How can a small helical protein grip a surface where oily side chains lie among charged ones and stretches of exposed backbone? That is the problem posed by this site on an HD domain-containing protein: a binder must cover the hydrophobic groups while leaving the polar ones access to water or a new partner.

Target sequence: MGLTEEAQQLAERLVKPLGRRWKHVQAVALRASQIDHAVAPSDRGTLVAAAWLHDIGYSSDIGHTRFHPLDGARYLKQEGWQATVVNLVAHHSGARFEAIERGMSAELGEFPFEDSPLLDALVTADLTTGPGGESVTYDERISEILSRYPADDPVHRTWVKAAPILRKSIERTEVRLAA

Starting binder, a 64-residue minibinder: MSKDEYAEIFEILYKIFQILVQKYNKLKSKGSLSEEDKKLMKILKKYIKIIEILMSIVFDEISQ

Computed backbone of the complex, before any changes:
Amino acid sequence: MGLTEEAQQLAERLVKPLGRRWKHVQAVALRASQIDHAVAPSDRGTLVAAAWLHDIGYSSDIGHTRFHPLDGARYLKQEGWQATVVNLVAHHSGARFEAIERGMSAELGEFPFEDSPLLDALVTADLTTGPGGESVTYDERISEILSRYPADDPVHRTWVKAAPILRKSIERTEVRLAA
Amino acid sequence: MSKDEYAEIFEILYKIFQILVQKYNKLKSKGSLSEEDKKLMKILKKYIKIIEILMSIVFDEISQ
């Protein structure tokens, strides 16, 4: 069984019970496969696998810290998944910024931060896909995230600050797609 | 200083943070620590804390 097939099966087992989140994850995986030419051919399976697995930390079966990037990465490492997939899940999207607000940056540091075209592409797939799987622009996605939390909520504050940084990941991916 | 400049500085600080944390975790995972290892871990812990504070300060400037 190939890497992406194993990732899809695990994601289905852990995330499908969450309903709307499962629709999101399926759409992110599809989006990742559509933009996989932004990364090296040898990395395309890794990208799609990480897209399937990025939100498994929301599963009640594995969530221990209530910080899903950390919980997901810890589970995948324990289960013997390749390091690149684990590290992508650990640092996907807003993870490193939320870790600051949660005081969990050292724990997230259990996993190397790989500032790479793979991470940029995963961020792009995640942040152009809405919570129900709808195709959205980055600006629409950020507005939706901000609307879920009061302005003084740590998540809201995090995303206001993180948005210009994460926009650059999307811009780099777009440049790579056009090359 | 512009928001773009603060964002760039934040990303540099995060990379420094990662180097320090990875070195600390590598030492922590050894089965037996020399006295030199223990001294280095203590220093790394201090540097990690300093970089965390700087990251937080710079991150806050992005939103202003």

All structures and binding effects here are predictions from computer-built interfaces, with nothing measured. Each step makes swaps in the reference, the best design so far, and they carry forward only if the result is predicted to be better.

Is changing tyrosine 14 to phenylalanine and isoleucine 62 to glutamine likely to strengthen binding?

Prediction: No, it probably weakens it greatly. Tyr14, on the binder's first helix, hydrogen-bonds to target His91 and lies against Arg96 and Phe113; Ile62, on its second helix, rests on target Lys161. The swaps remove a hydroxyl and a hydrophobic side chain, but no reliable complex emerges to show which matters.

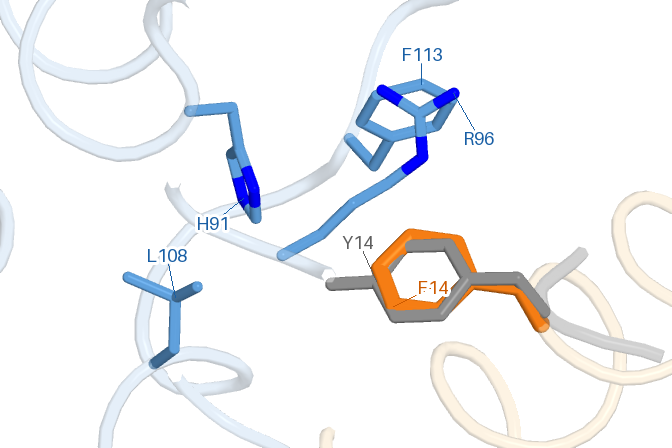
Tyrosine 14 to phenylalanine, with the old side chain gray, the new one orange, and target His91, Arg96 and Phe113 blue. Each close-up shows one of several predicted models, with close polar atoms joined by dashes; some don't hold up in repeat predictions, and the text doesn't count them.

Does changing phenylalanine 17 to asparagine and serine 63 to alanine improve binding to the target?

Prediction: No, it makes binding worse. The first helix's Phe17 covers target Ser105, whereas Asn17 finds no lasting partner. Near the binder's end, Ala63 touches target Lys161 as serine did, so the lost ring is the likelier cause.

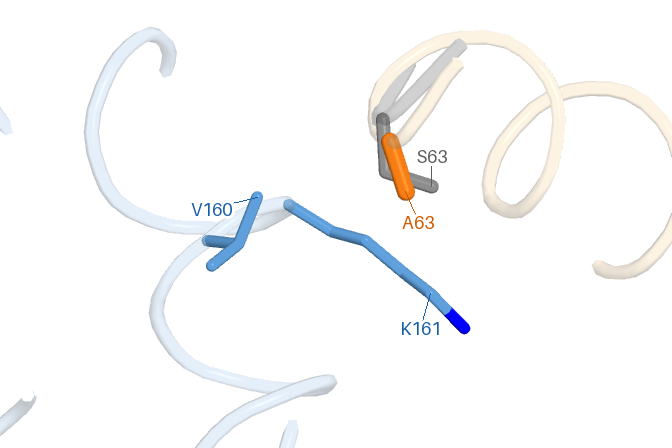
Serine 63 to alanine, beside target Val160 and Lys161.

Does changing tyrosine 14 to valine and asparagine 25 to glutamate favour or disfavour binding?

Prediction: It disfavours binding. Of tyrosine's target partners, the shorter Val14 reaches only Phe113. Further along that helix, Glu25 loses asparagine's hydrogen bond to the target's Gly109 backbone and merely grazes Glu110. New contacts from binder Gln22 and Met55 apparently cannot compensate.

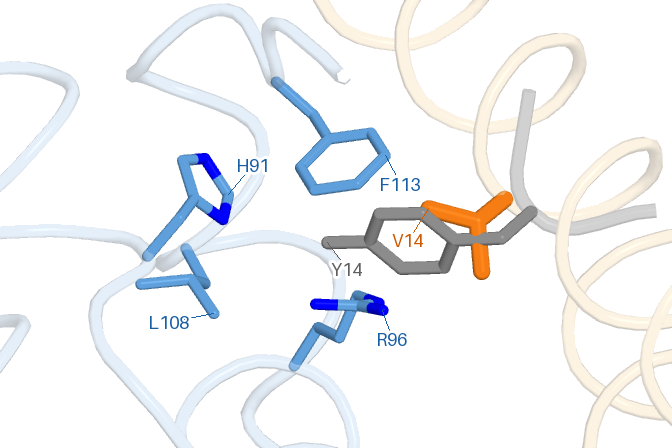
Tyrosine 14 to valine, with target His91, Arg96 and Phe113.

Are the swaps glutamate 11 to phenylalanine and serine 63 to tryptophan likely to strengthen binding?

Prediction: No, they probably weaken it severely. The first helix's Glu11 forms a salt bridge with target Arg96, which phenylalanine cannot do, and tryptophan adds bulk beside target Lys161. Either could hurt, but the binder's placement is too uncertain to tell.

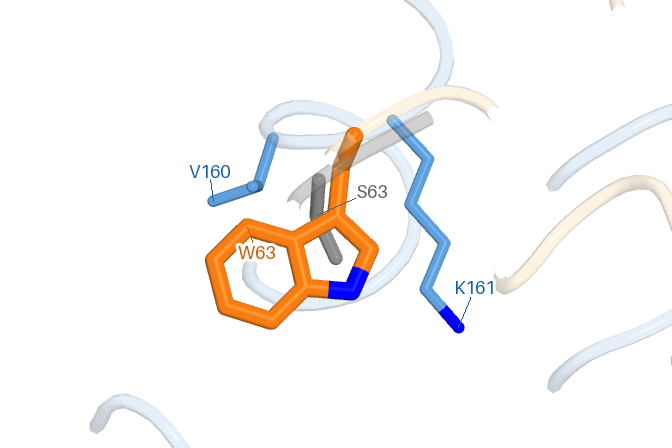
Serine 63 to tryptophan, near target Val160 and Lys161.

Does changing phenylalanine 59 to tyrosine and serine 63 to aspartate improve binding?

Prediction: No, binding worsens. On the second helix, Tyr59 keeps target Phe97, Ile100 and Lys161, loses Ala162 and hydrogen-bonds to Glu101. Binder Asp63 touches target Val160 as well as Lys161. These contacts do not readily explain the decline, though stripping water from the new polar groups may be costly.

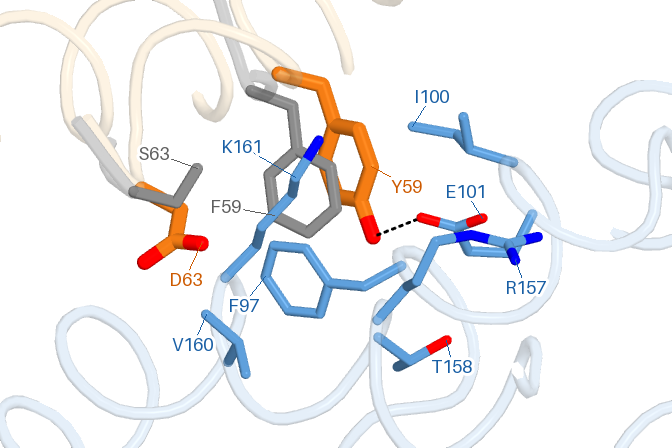
Phenylalanine 59 to tyrosine and serine 63 to aspartate, with target Phe97, Ile100, Glu101, Val160 and Lys161.

Do the swaps glutamine 18 to tyrosine and phenylalanine 59 to glutamine favour or disfavour binding?

Prediction: They strongly disfavour it. The first helix's Gln18 hydrogen-bonds to the target's Phe113 backbone, while binder Phe59 covers the hydrophobic patch around target Phe97. Disturbing both may loosen separate parts of the interface, although the variant gives no dependable structure to inspect.

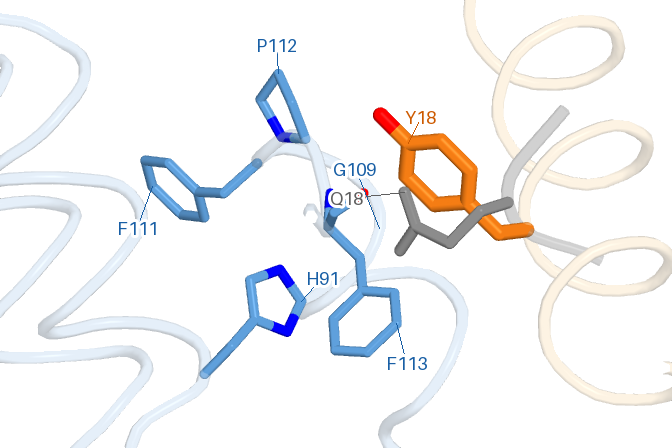
Glutamine 18 to tyrosine, beside target Phe111, Pro112 and Phe113.

Is changing glutamate 11 to methionine and tyrosine 14 to glutamine likely to strengthen binding?

Prediction: No, it probably weakens it. Binder Met11 gives up the salt bridge and only brushes target Arg96 and Ile165. Binder Gln14 hydrogen-bonds to Arg96 but loses the ring's contacts with target His91 and Phe113. The new bond seems insufficient repayment.

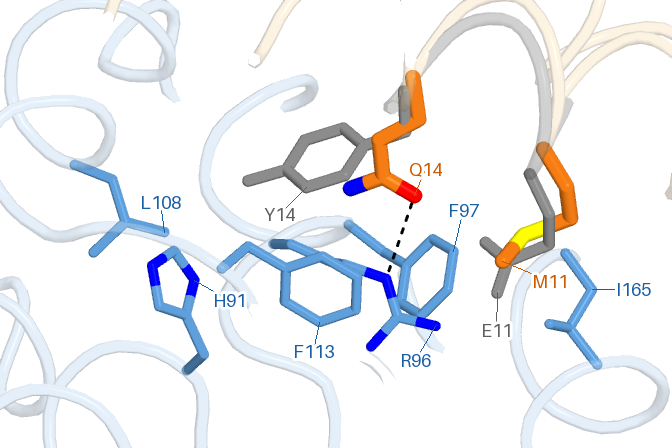
Glutamate 11 to methionine and tyrosine 14 to glutamine, with target His91, Arg96, Phe113 and Ile165.

Does changing lysine 3 to glutamine and valine 21 to alanine improve binding?

Prediction: Yes, and this design becomes the reference. On the first helix, Gln3 meets target Pro164, where lysine had no settled contact, and Ala21 stays against target Gly109. Binder Phe17 now reaches Gly109 too, and binder Glu52 engages target Ser105 and the Ala106 backbone. The smaller alanine may let the helices settle closer, but neither swap is tested alone.

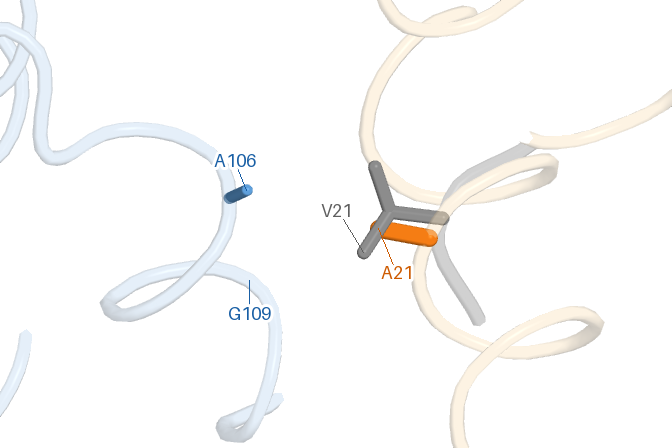
Valine 21 to alanine, facing target Ala106 and Gly109.

Does changing glutamate 52 to arginine and aspartate 60 to leucine favour or disfavour binding?

Prediction: It disfavours binding. On the second helix, Arg52 hydrogen-bonds to the target backbone at Gly103 instead of Ala106. Leucine removes a negative charge near target Glu101, but also the salt bridge to Lys161, and binder Phe59 slips off target Ala162. The losses may outweigh any relief from repulsion.

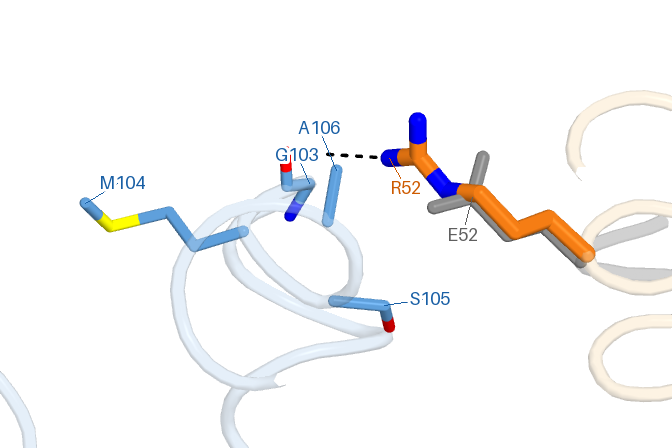
Glutamate 52 to arginine, near target Gly103, Ser105 and Ala106.

Are the swaps phenylalanine 10 to tryptophan and phenylalanine 59 to aspartate likely to strengthen binding?

Prediction: No, they probably weaken it greatly. These rings, one from each binder helix, converge on target Phe97. Enlarging one and replacing the other with a charge plausibly disrupts that hydrophobic cluster, though the variant cannot be placed reliably.

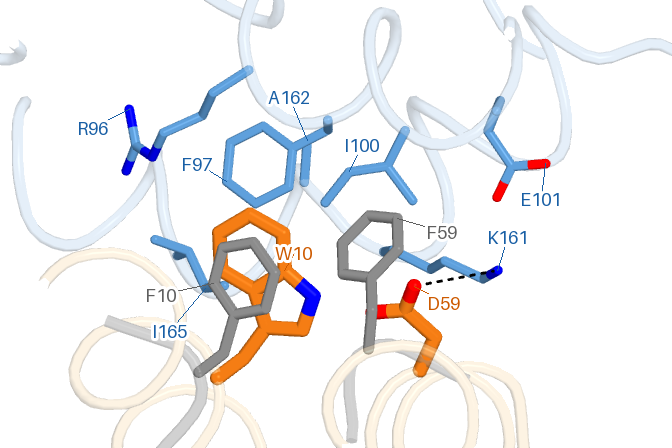
Phenylalanine 10 to tryptophan and phenylalanine 59 to aspartate, around target Phe97, Ile100, Lys161 and Ile165.

Does changing glutamine 3 to isoleucine and glutamine 18 to tryptophan improve binding?

Prediction: No, it makes binding far worse. Binder Ile3 still touches target Pro164. Trp18 stays against target Pro112 and Phe113 but loses glutamine's hydrogen bonds to the Phe111 and Phe113 backbone, a likely source of the damage. Binder Glu52 also loses its hold.

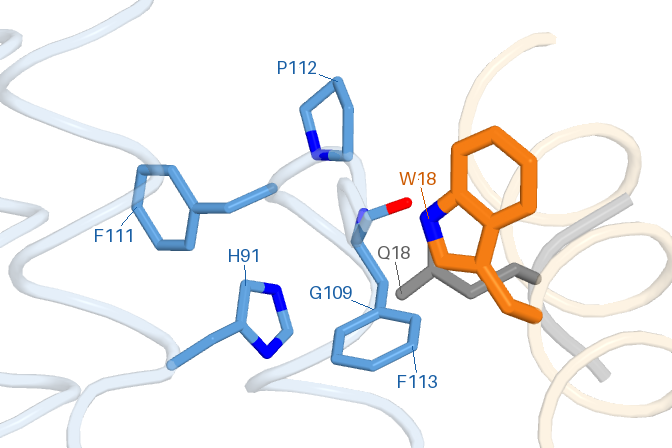
Glutamine 18 to tryptophan, with target Phe111, Pro112 and Phe113.

Do the swaps aspartate 4 to glutamate and glutamine 22 to valine favour or disfavour binding?

Prediction: They disfavour it. On the first helix, Glu4 preserves the salt bridge to target Lys168. Val22 still meets target Pro112, but its side chain cannot hydrogen-bond to the Gly109 backbone, making it the likelier cause. Binder Phe17 also loses touch with that glycine.

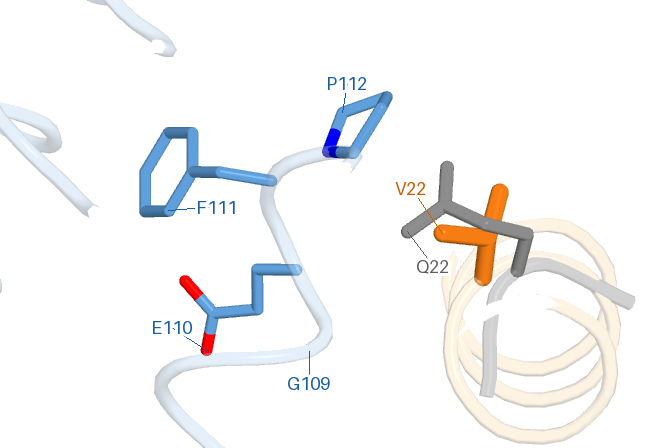
Glutamine 22 to valine, beside target Gly109 and Pro112.

Is changing glutamate 11 to valine and alanine 21 to histidine likely to strengthen binding?

Prediction: No, it probably weakens it sharply. Binder His21 gains a hydrogen bond to the target's Ala106 backbone, but Val11 forfeits the salt bridge to target Arg96. Binder Asp4 and Tyr14 also part from target Lys168 and His91, respectively, suggesting that the whole helix shifts.

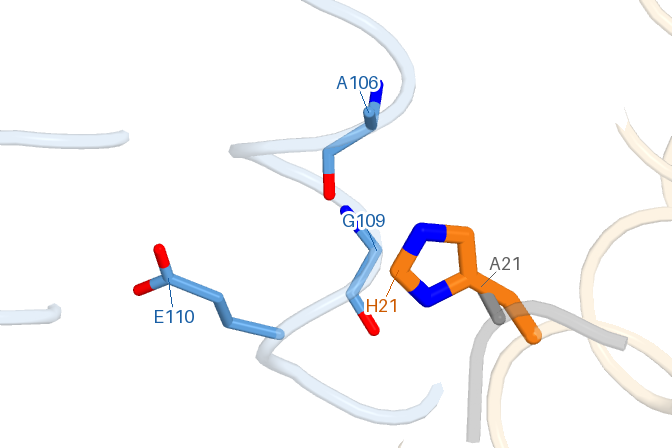
Alanine 21 to histidine, facing target Ala106, Gly109 and Glu110.

Does changing glutamine 3 to lysine and phenylalanine 17 to serine improve binding?

Prediction: No, binding worsens. Binder Lys3 lets go of target Pro164, and Ser17 only skims target Ser105, where the ring covered both Ser105 and Gly109. New hydrogen bonds to the target backbone form nearby, but binder Lys15 loses its salt bridge to target Asp115. Both swaps may contribute.

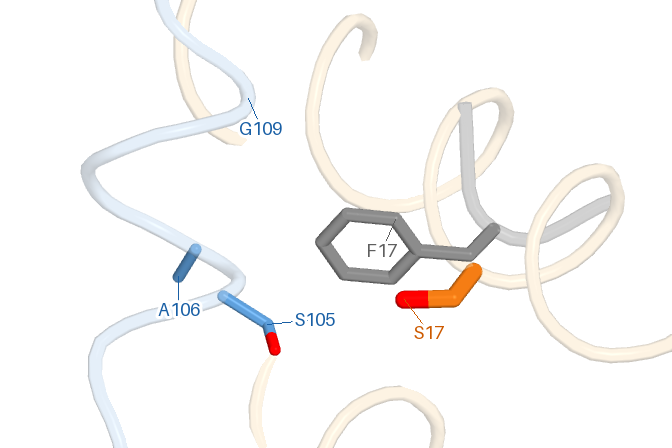
Phenylalanine 17 to serine, with target Ser105, Ala106 and Gly109.

Does changing phenylalanine 10 to tryptophan and tyrosine 14 to phenylalanine favour or disfavour binding?

Prediction: It strongly disfavours binding. Binder Trp10 keeps phenylalanine's partners and adds target Arg96, while Phe14 loses all contact with target His91. Binder Gln18 also loses its bond to the target's Phe111 backbone. The extra bulk, the missing hydroxyl or both could be responsible.

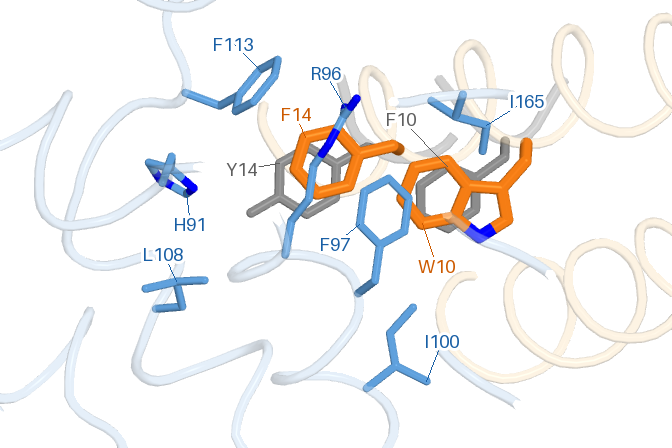
Phenylalanine 10 to tryptophan and tyrosine 14 to phenylalanine, with target His91, Arg96, Phe97 and Phe113.

Are the swaps alanine 7 to phenylalanine and tyrosine 14 to histidine likely to strengthen binding?

Prediction: Yes, likely, and both are kept. On the first helix, Phe7 reaches target Phe97 as well as Ile165, plausibly extending the hydrophobic cluster. His14 stays against target Arg96 and Phe113 and hydrogen-bonds to Arg96 instead of His91. Binder Lys15 loses its salt bridge to target Asp115, so the gain comes despite a loss, and the credit belongs to the pair.

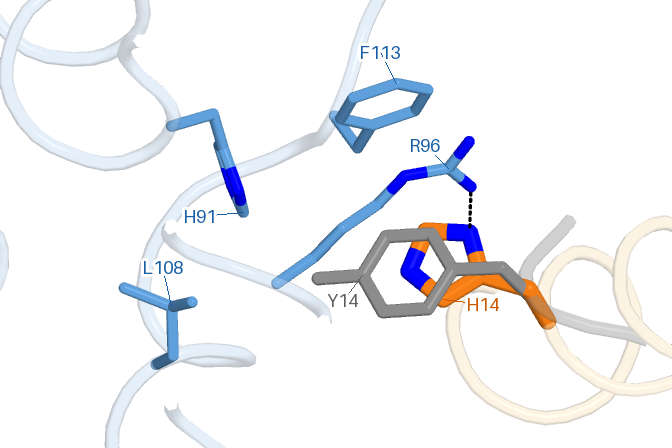
Tyrosine 14 to histidine, beside target His91, Arg96 and Phe113.

Which design comes out best?

This last one is predicted to bind far better than the start. It carries lysine 3 to glutamine, alanine 7 to phenylalanine, tyrosine 14 to histidine and valine 21 to alanine. Its interface is modelled with confidence, although Gln3 no longer shows a steady contact.

Final binder: MSQDEYFEIFEILHKIFQILAQKYNKLKSKGSLSEEDKKLMKILKKYIKIIEILMSIVFDEISQ

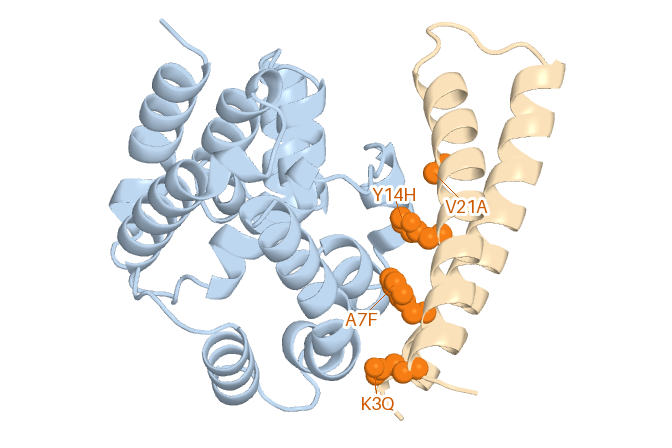
The final complex, with the target pale blue, the binder pale orange and side chains that differ from the start as orange spheres.

What does this target want from a binder?

Because the swaps come in pairs, preferences at single positions are inferences. The predictions favour phenylalanines at binder positions 7, 10 and 59, gathered around target Phe97 and its neighbours, and another at 17 over target Ser105 to Gly109, with a small residue at 21. Position 14 seems to suit a ring that can also hydrogen-bond. Glutamine is favoured at 18 and 22, along the target loop around Pro112, as are acidic side chains at 4, 11 and 60, facing target Lys168, Arg96 and Lys161, and glutamate at 52 by the target's Ala106 backbone.

The predictions argue against small polar residues at 17, added polarity at 59, tryptophan at 10, bulky rings at 18 or 21, and hydrophobic replacements for the acids at 11 and 60.